Target, the bacterial ribonuclease VapC: MSVLLDTHVWVWWLTARSPLPARERDALDALAGRRDLCLSAISLWEAQMLHSKARLEIPLALADWLEQAADERMLTVLPLDTAVVLALESLPRSFHGDPADRLIVATARSRRMPLATHDAAIRRSRAVPLWKA

Starting nanobody, numbered sequentially along the chain: QWQLVESGGGLVQAGGSLRLSCTASGFTLSNAFVGWYRQTAGNEREWVAFIFGIGLTFYADSVKGRFTISRDNAKNTVYLQMNSLKPEDTAVYYCAALVPRPGGGLFPEAYWGQGTPVTVSS

Structure prediction before any mutation:
């Protein structure tokens, strides 16, 4: 079963000493080895936006980092298509996440995937099934 | 107190080999993003090789086929095997790992080692 990463879990997975628990890191490694990890194209845009605001201080040019961090040998990048946009209509009215969060959750809903996230608001919203390691 | 410590640099003749080591203490590298950079006098640091995730490796064009990056998680160490060394490989080599920012935020920052000098004589 494929799992969608939110942007924070994606970056934490690649970061030493991140808040991501070891059990989750090991499970994500296993999913990547089976090609069962997905990333929304919106997460790529979030990385570009934060880089343009000088909030991304990795020791690589953005293009090199994106090619490596979203490498197809470990994950599949899912597009922002009509089905994703229409799934926004099914989001609970109480879910007030920012535009990126809403689109990532809509992606998970349109593809019937659990979402790997540590965002408290998303987890409380019940807007999407949550991945459990 | 976190440390990244490079070792294995030195003087070697062209065509020779060196193995650099980058060992972390105070934190675990695991499958996180770890890379090697090098810097020649008067120039910016340039990336050389990276390893992360399920063992994916990436190399700058200038070192492909000559350098190999690898990881030993039991020793919390990343290696750079440098073969067929050329005088243009002369540089200070730095290890970097991605770590969380102290103030929080979405994206990590680079944590650097002290560097290990490599000199390749002709």
């Amino acid at each position: 079963m494929s799992v969608l990463l939110d942007t924070h879990v994606w970056v934490w997975w690649l970061t030493a000493r991140s808040p991501l628990p070891a059990r989750e890191r090991d499970a994500l490694d296993a999913l990547a080895g089976r090609r069962d990890l997905c990333l929304s194209a919106i997460s790529l845009w979030e990385a570009q936006m934060l880089h343009s605001k000088a909030r991304l201080e990795i020791p690589l040019a953005l293009a090199d980092w994106l090619e490596q961090a979203a490498d197809e040998r470990m994950l599949t990048v899912l597009p922002l298509d009509t089905a994703v946009v229409l799934a926004l209509e099914s989001l609970p009215r109480s879910f007030h996440g920012d535009p990126a969060d809403r689109l990532i959750v809509a992606t998970a809903r349109s593809r019937r995937m659990p979402l790997a996230t540590h965002d408290a608001a998303i987890r409380r919203s019940r807007a999407v099934p949550l991945w459990k390691a | 107190q976190w440390q990244l410590v490079e070792s294995g640099g030195g003087l070697v003749q062209a065509g020779g080999s060196l193995r650099l080591s980058c060992t972390a203490s105070g934190f675990t590298l695991s499958n996180a993003f770890v890379g090697w950079y090098r810097q020649t006098a008067g120039n910016e640091r340039e990336w050389v090789a990276f390893i992360f995730g399920i063992g994916l490796t990436f190399y700058a064009d200038s070192v492909k086929g000559r350098f190999t990056i690898s990881r030993d998680n039991a020793k919390n160490t990343v290696y750079l095997q440098m073969n067929s060394l050329k005088p243009e490989d002369t540089a200070v080599y730095y290890c970097a790992a991605l770590v969380p920012r102290p103030g929080g935020g979405l994206f990590p920052e680079a944590y650097w080692g002290q560097g290990t000098p490599v000199t390749v004589s002709s």

All structures and binding changes described here were predicted by computation, and none was confirmed by measurement.

Trial 1 made two mutations in the nanobody's CDR3, L to T at position 98 and R to Y at position 101. Predicted binding was far weaker. L98 had rested against target T15 and I58, and R101 had formed a salt bridge with target E57. The variant could not be placed reliably on the target, so the loss of hydrophobic surface and of charge pairing were only possible causes.

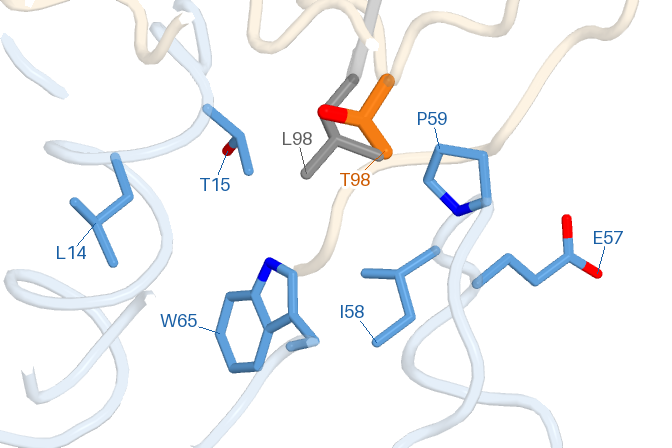
L to T at position 98 near target T15 and I58, with the old side chain gray, the new one orange and target residues blue. Here and below, any dashes link polar atoms that lie close in one sampled model; only those that persist from model to model count as bonds in the text.

Trial 2 changed L to I at position 56 in CDR2 and L to A at position 98. The pair was predicted to be advantageous and became the parent sequence for further trials. Binder L56 had touched target D71, R73 and M74, whereas I56 kept only M74, and A98 kept only target T15. The benefit may have arisen elsewhere, since binder F33 gained a backbone hydrogen bond with target T15, and binder W47 a hydrogen bond to target D64.

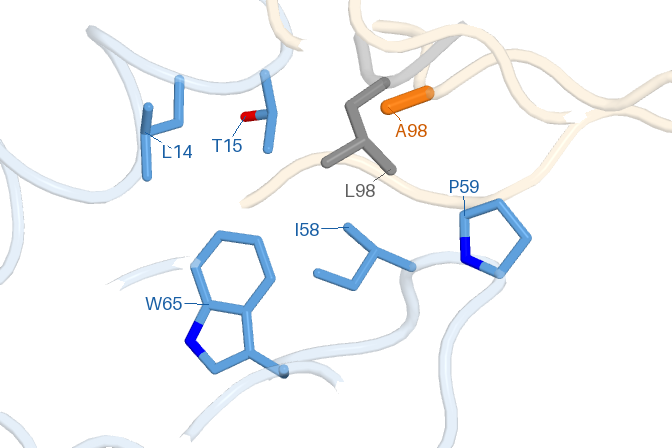
L to A at position 98, beside target T15, I58 and W65.

Trial 3 changed P to L at position 100 in CDR3, and predicted binding was weaker than for the parent sequence. The proline had lain against target A16; the leucine made a backbone hydrogen bond with A16 and touched target S18. However, the newly gained bonds of binder F33 and W47 disappeared, which may have outweighed the local gain.

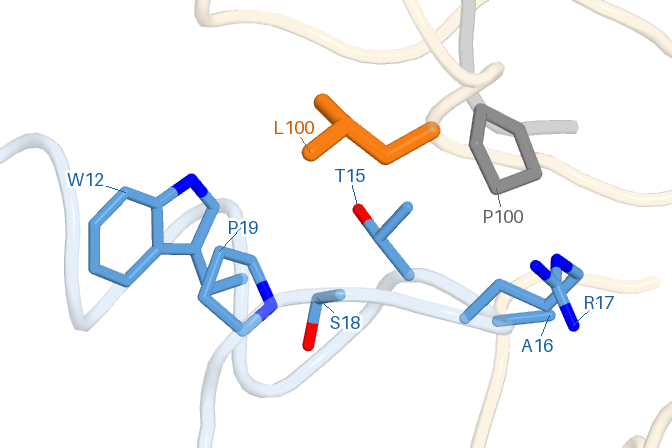
P to L at position 100, with target A16, R17 and S18.

Trial 4 combined N to E at position 31 in CDR1 with G to Y at position 53 in CDR2. This variant was expected to be a much weaker binder. Both original residues had made backbone hydrogen bonds, N31 to target R17 and G53 to target L14. No dependable complex emerged. A ring may have crowded the glycine's site, or target D29 may have repelled the glutamate.

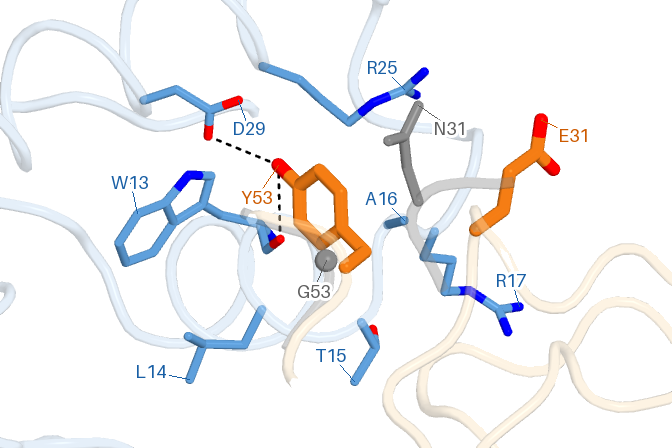
G to Y at position 53 and N to E at position 31, near target L14, R17 and D29.

In trial 5, F to L at position 33 in CDR1 and F to R at position 107 in CDR3 were together predicted to be severely damaging. F33 had contacted target T15, P59 and L60, and F107 had lain among target H8, V11, L50 and L56. The variant's placement was uncertain, but taking two rings from largely nonpolar surfaces, and adding a charge at one, plausibly spoiled the packing.

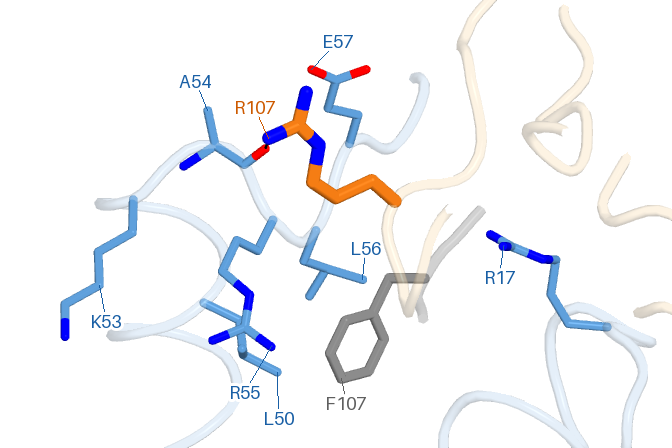
F to R at position 107, beside target L50, R55 and L56.

Trial 6 changed A to L at position 98 alone, and predicted binding was weaker. Leucine kept alanine's contact with target T15 and added a backbone hydrogen bond with target A16, but binder F33 lost its hold on target T15 and P59. In this background the smaller side chain was favored, perhaps because it let F33 settle against the target.

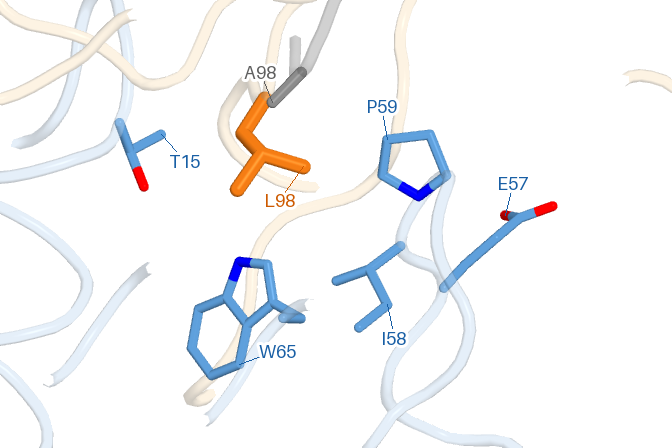
A to L at position 98, with target T15, I58 and P59.

Trial 7 altered CDR2 with G to R at position 53 and F to Y at position 58. Predicted binding was far weaker. R53 exchanged glycine's backbone bond to target L14 for contacts with target W13 and a salt bridge with target D29. Y58 added a hydrogen bond to the backbone of target Q68 but no longer touched target R73. These reasonable-looking contacts did not explain so large a decline, although binder F33 again lost target T15 and P59.

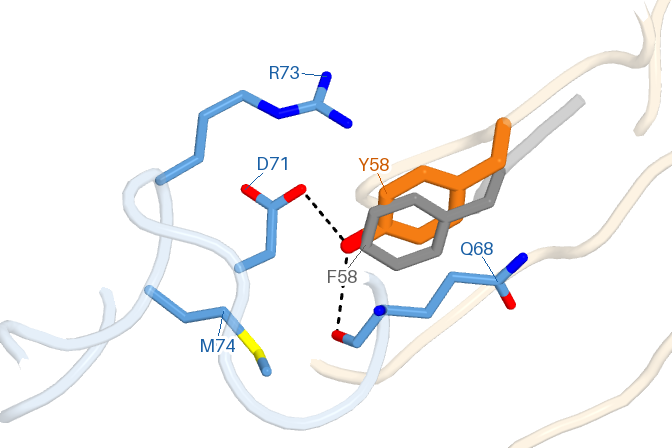
F to Y at position 58, near target Q68, D71 and R73.

Trial 8 paired A to L at position 98 with P to V at position 108 in CDR3. The variant was expected to be a stronger binder, and it became the parent sequence. P108 had touched target V11 and I58. With the nanobody now sitting differently, V108 also reached target T15 and L56 and formed backbone hydrogen bonds with target R55 and E57. L98 added contact with target I58 and a backbone bond to target A16.

Because leucine alone had been unfavorable in trial 6, the comparison isolated valine's contribution in the presence of L98. Unlike proline, valine has a backbone NH to donate and readily adopts an extended strand shape, which probably helped CDR3 pair with the target loop.

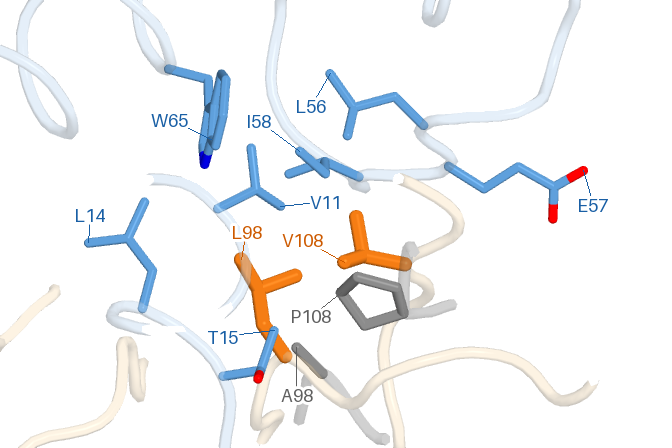
P to V at position 108 and A to L at position 98, among target V11, T15, E57 and I58.

Trial 9 introduced F to R at position 58 and L to R at position 98, a combination predicted to be highly damaging. F58 had leaned on target Q68 and D71, and L98 on target T15 and I58. No trustworthy arrangement was found for the variant. Burying a charge at position 98 was a likely cost, but it could not be separated from losing the ring at position 58.

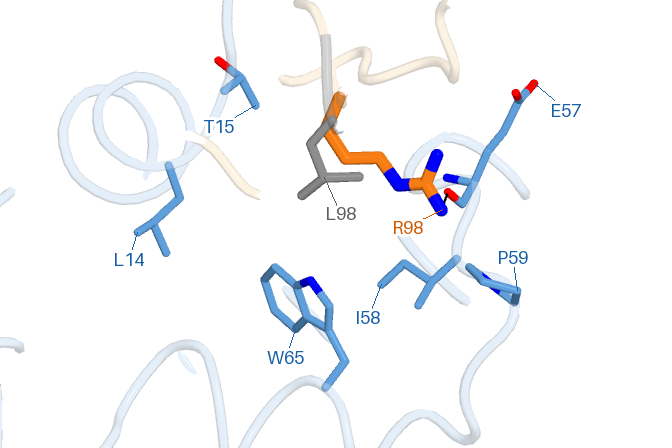
L to R at position 98, beside target T15, I58 and W65.

Trial 10 changed I to E at position 56 and F to W at position 58. Predicted binding was much weaker. Where I56 had simply touched target R73, E56 formed a salt bridge, and W58 added contact with target M74 and a hydrogen bond to target D71. Elsewhere, binder I54, L98 and P100 lost contact with target G33, T15 and P19, respectively. The local gains may have come at the expense of the wider fit.

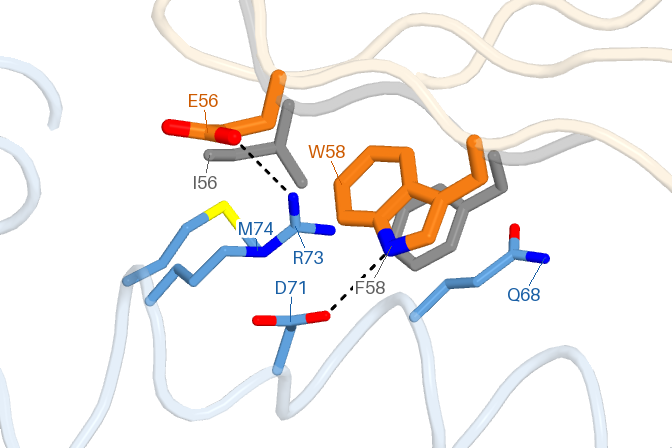
F to W at position 58 and I to E at position 56, with target D71, R73 and M74.

In trial 11, CDR1 received N to R at position 31 and A to T at position 32, giving what was expected to be a far weaker binder. R31 replaced a hydrogen bond to target D29 with salt bridges to target D26 and D29, while T32 kept alanine's contacts with target T15 and A16. Neighboring binder F33 lost target L14 and Q68. Salt bridges near solvent often contribute little, and these may not have compensated for the disturbed packing.

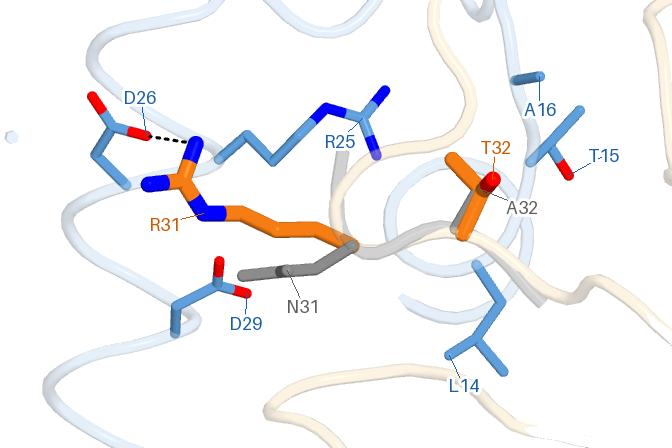
N to R at position 31 and A to T at position 32, near target T15, A16, D26 and D29.

Trial 12 tested R to Y at position 101 with F to Y at position 107. The mutations were predicted to be tolerated, with about the same binding, and the parent sequence was retained. Y101 gave up the salt bridge and only grazed target E57, while Y107 kept its contact with target R55 and added a hydrogen bond to it. Gain and loss may have cancelled, or neither may have mattered much.

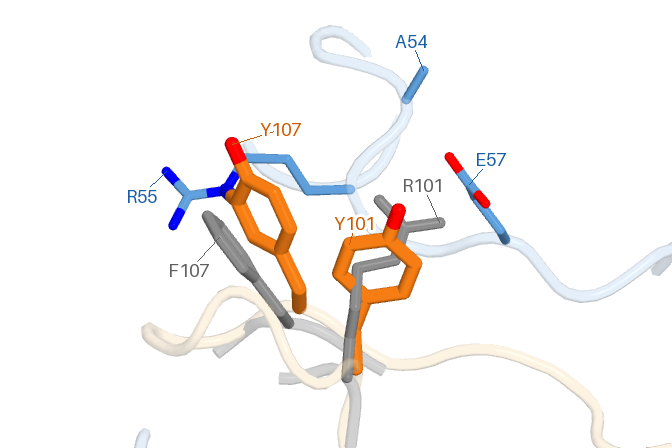
F to Y at position 107 and R to Y at position 101, beside target A54, R55 and E57.

Trial 13 changed I to A at position 54 in CDR2 and L to R at position 98, and predicted binding was far weaker. I54 had touched only target G33, whereas L98 had sat against target T15 and I58. The variant had no reliable modelled placement. Arginine at position 98, shared with trial 9, was the likelier cause, although it was never tested alone.

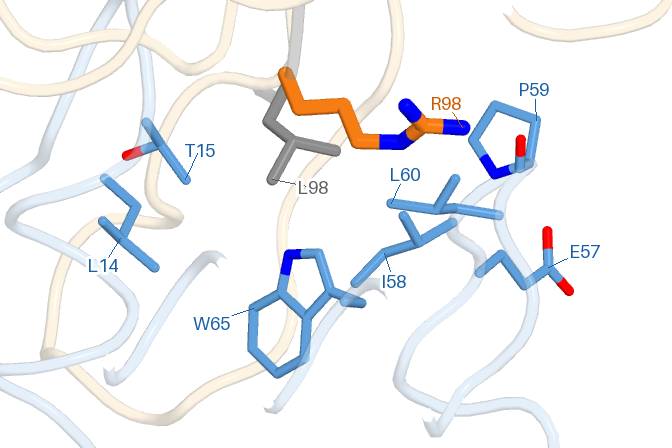
L to R at position 98, laid onto the parent sequence's pose, with target T15, I58 and W65.

Trial 14 combined F to Q at position 58 with A to M at position 110 in CDR3. This was predicted to be very damaging. Q58 kept target Q68 but lost target D71. M110 still touched target P59 but lacked alanine's backbone hydrogen bond with target E57. Binder L98 and V108 also lost target I58, and binder Y37 its hydrogen bond to target P59, suggesting that the longer methionine may have pried the two loops apart.

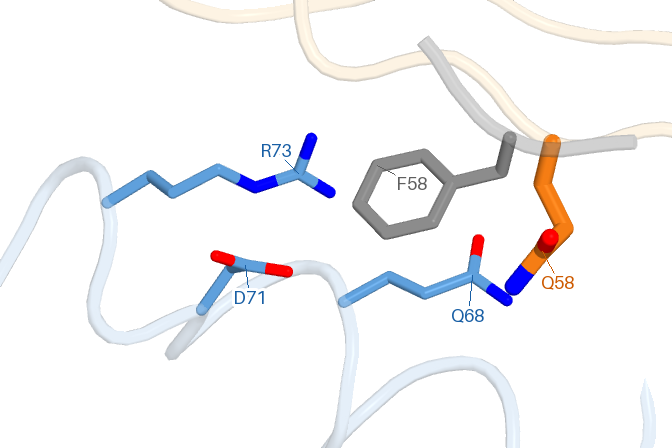
F to Q at position 58, near target Q68, D71 and R73.

Trial 15 changed P to L at position 100, now in the parent sequence carrying L98 and V108. Predicted binding was stronger, and the mutation was kept. Proline had touched target T15, R17 and P19; leucine lay against target S18 and P19 and formed a backbone hydrogen bond with target A16. The same bond had appeared in trial 3, where binder F33 lost contacts. Here F33 gained target A69, and binder L98 exchanged target T15 for W65. The shifted binding arrangement may therefore have accommodated leucine better.

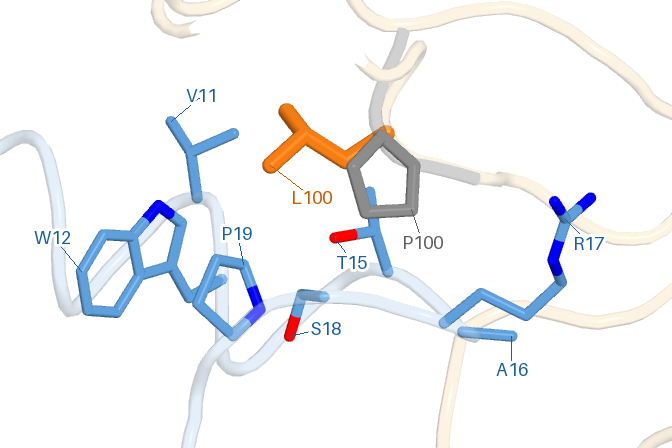
P to L at position 100, with target A16, S18 and P19.

The best design overall came from trial 15, with far stronger predicted binding than the start. It carried L to I at position 56, P to L at position 100 and P to V at position 108.

Its sequence: QWQLVESGGGLVQAGGSLRLSCTASGFTLSNAFVGWYRQTAGNEREWVAFIFGIGITFYADSVKGRFTISRDNAKNTVYLQMNSLKPEDTAVYYCAALVLRPGGGLFVEAYWGQGTPVTVSS

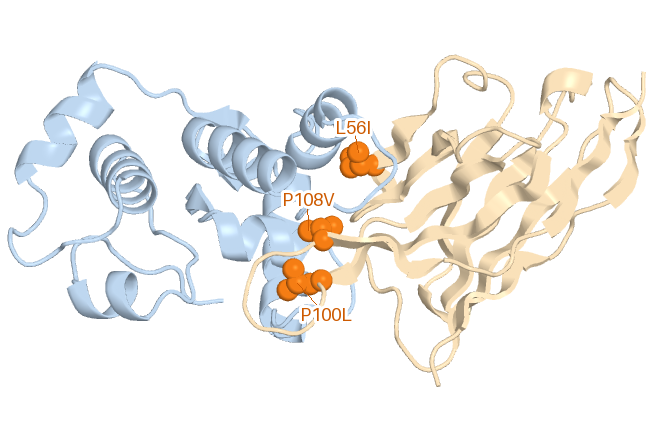
The whole final complex, with the target pale blue, the binder pale orange and side chains that differ from the start as orange spheres.

The predictions favored a CDR3 that paired its backbone with two VapC loops: binder positions 98 and 100 with target A16, and positions 108 and 110 with the target stretch from R55 to E57. The preferred side chains were nonpolar, with leucine at 98 and 100, valine at 108 and a small alanine at 110. Context mattered, since each leucine was unfavorable when introduced alone while position 108 was still proline.

Around this core, the favored designs kept aromatic residues at binder positions 33, 52 and 58 against the target surface around L14, Q68, D71 and M74, and framework Y37, W47 and W112 against target P59 and L60. They also kept glycine at position 53 and an aliphatic residue at 56, while tyrosines at 101 and 107 were tolerated together. The predictions argued against polar or charged residues at 98, extra bulk at 31, 32, 53 or 110, and replacing F33 or F58, although all of these warnings came from paired mutations. New salt bridges did not rescue predicted binding when packing elsewhere was lost.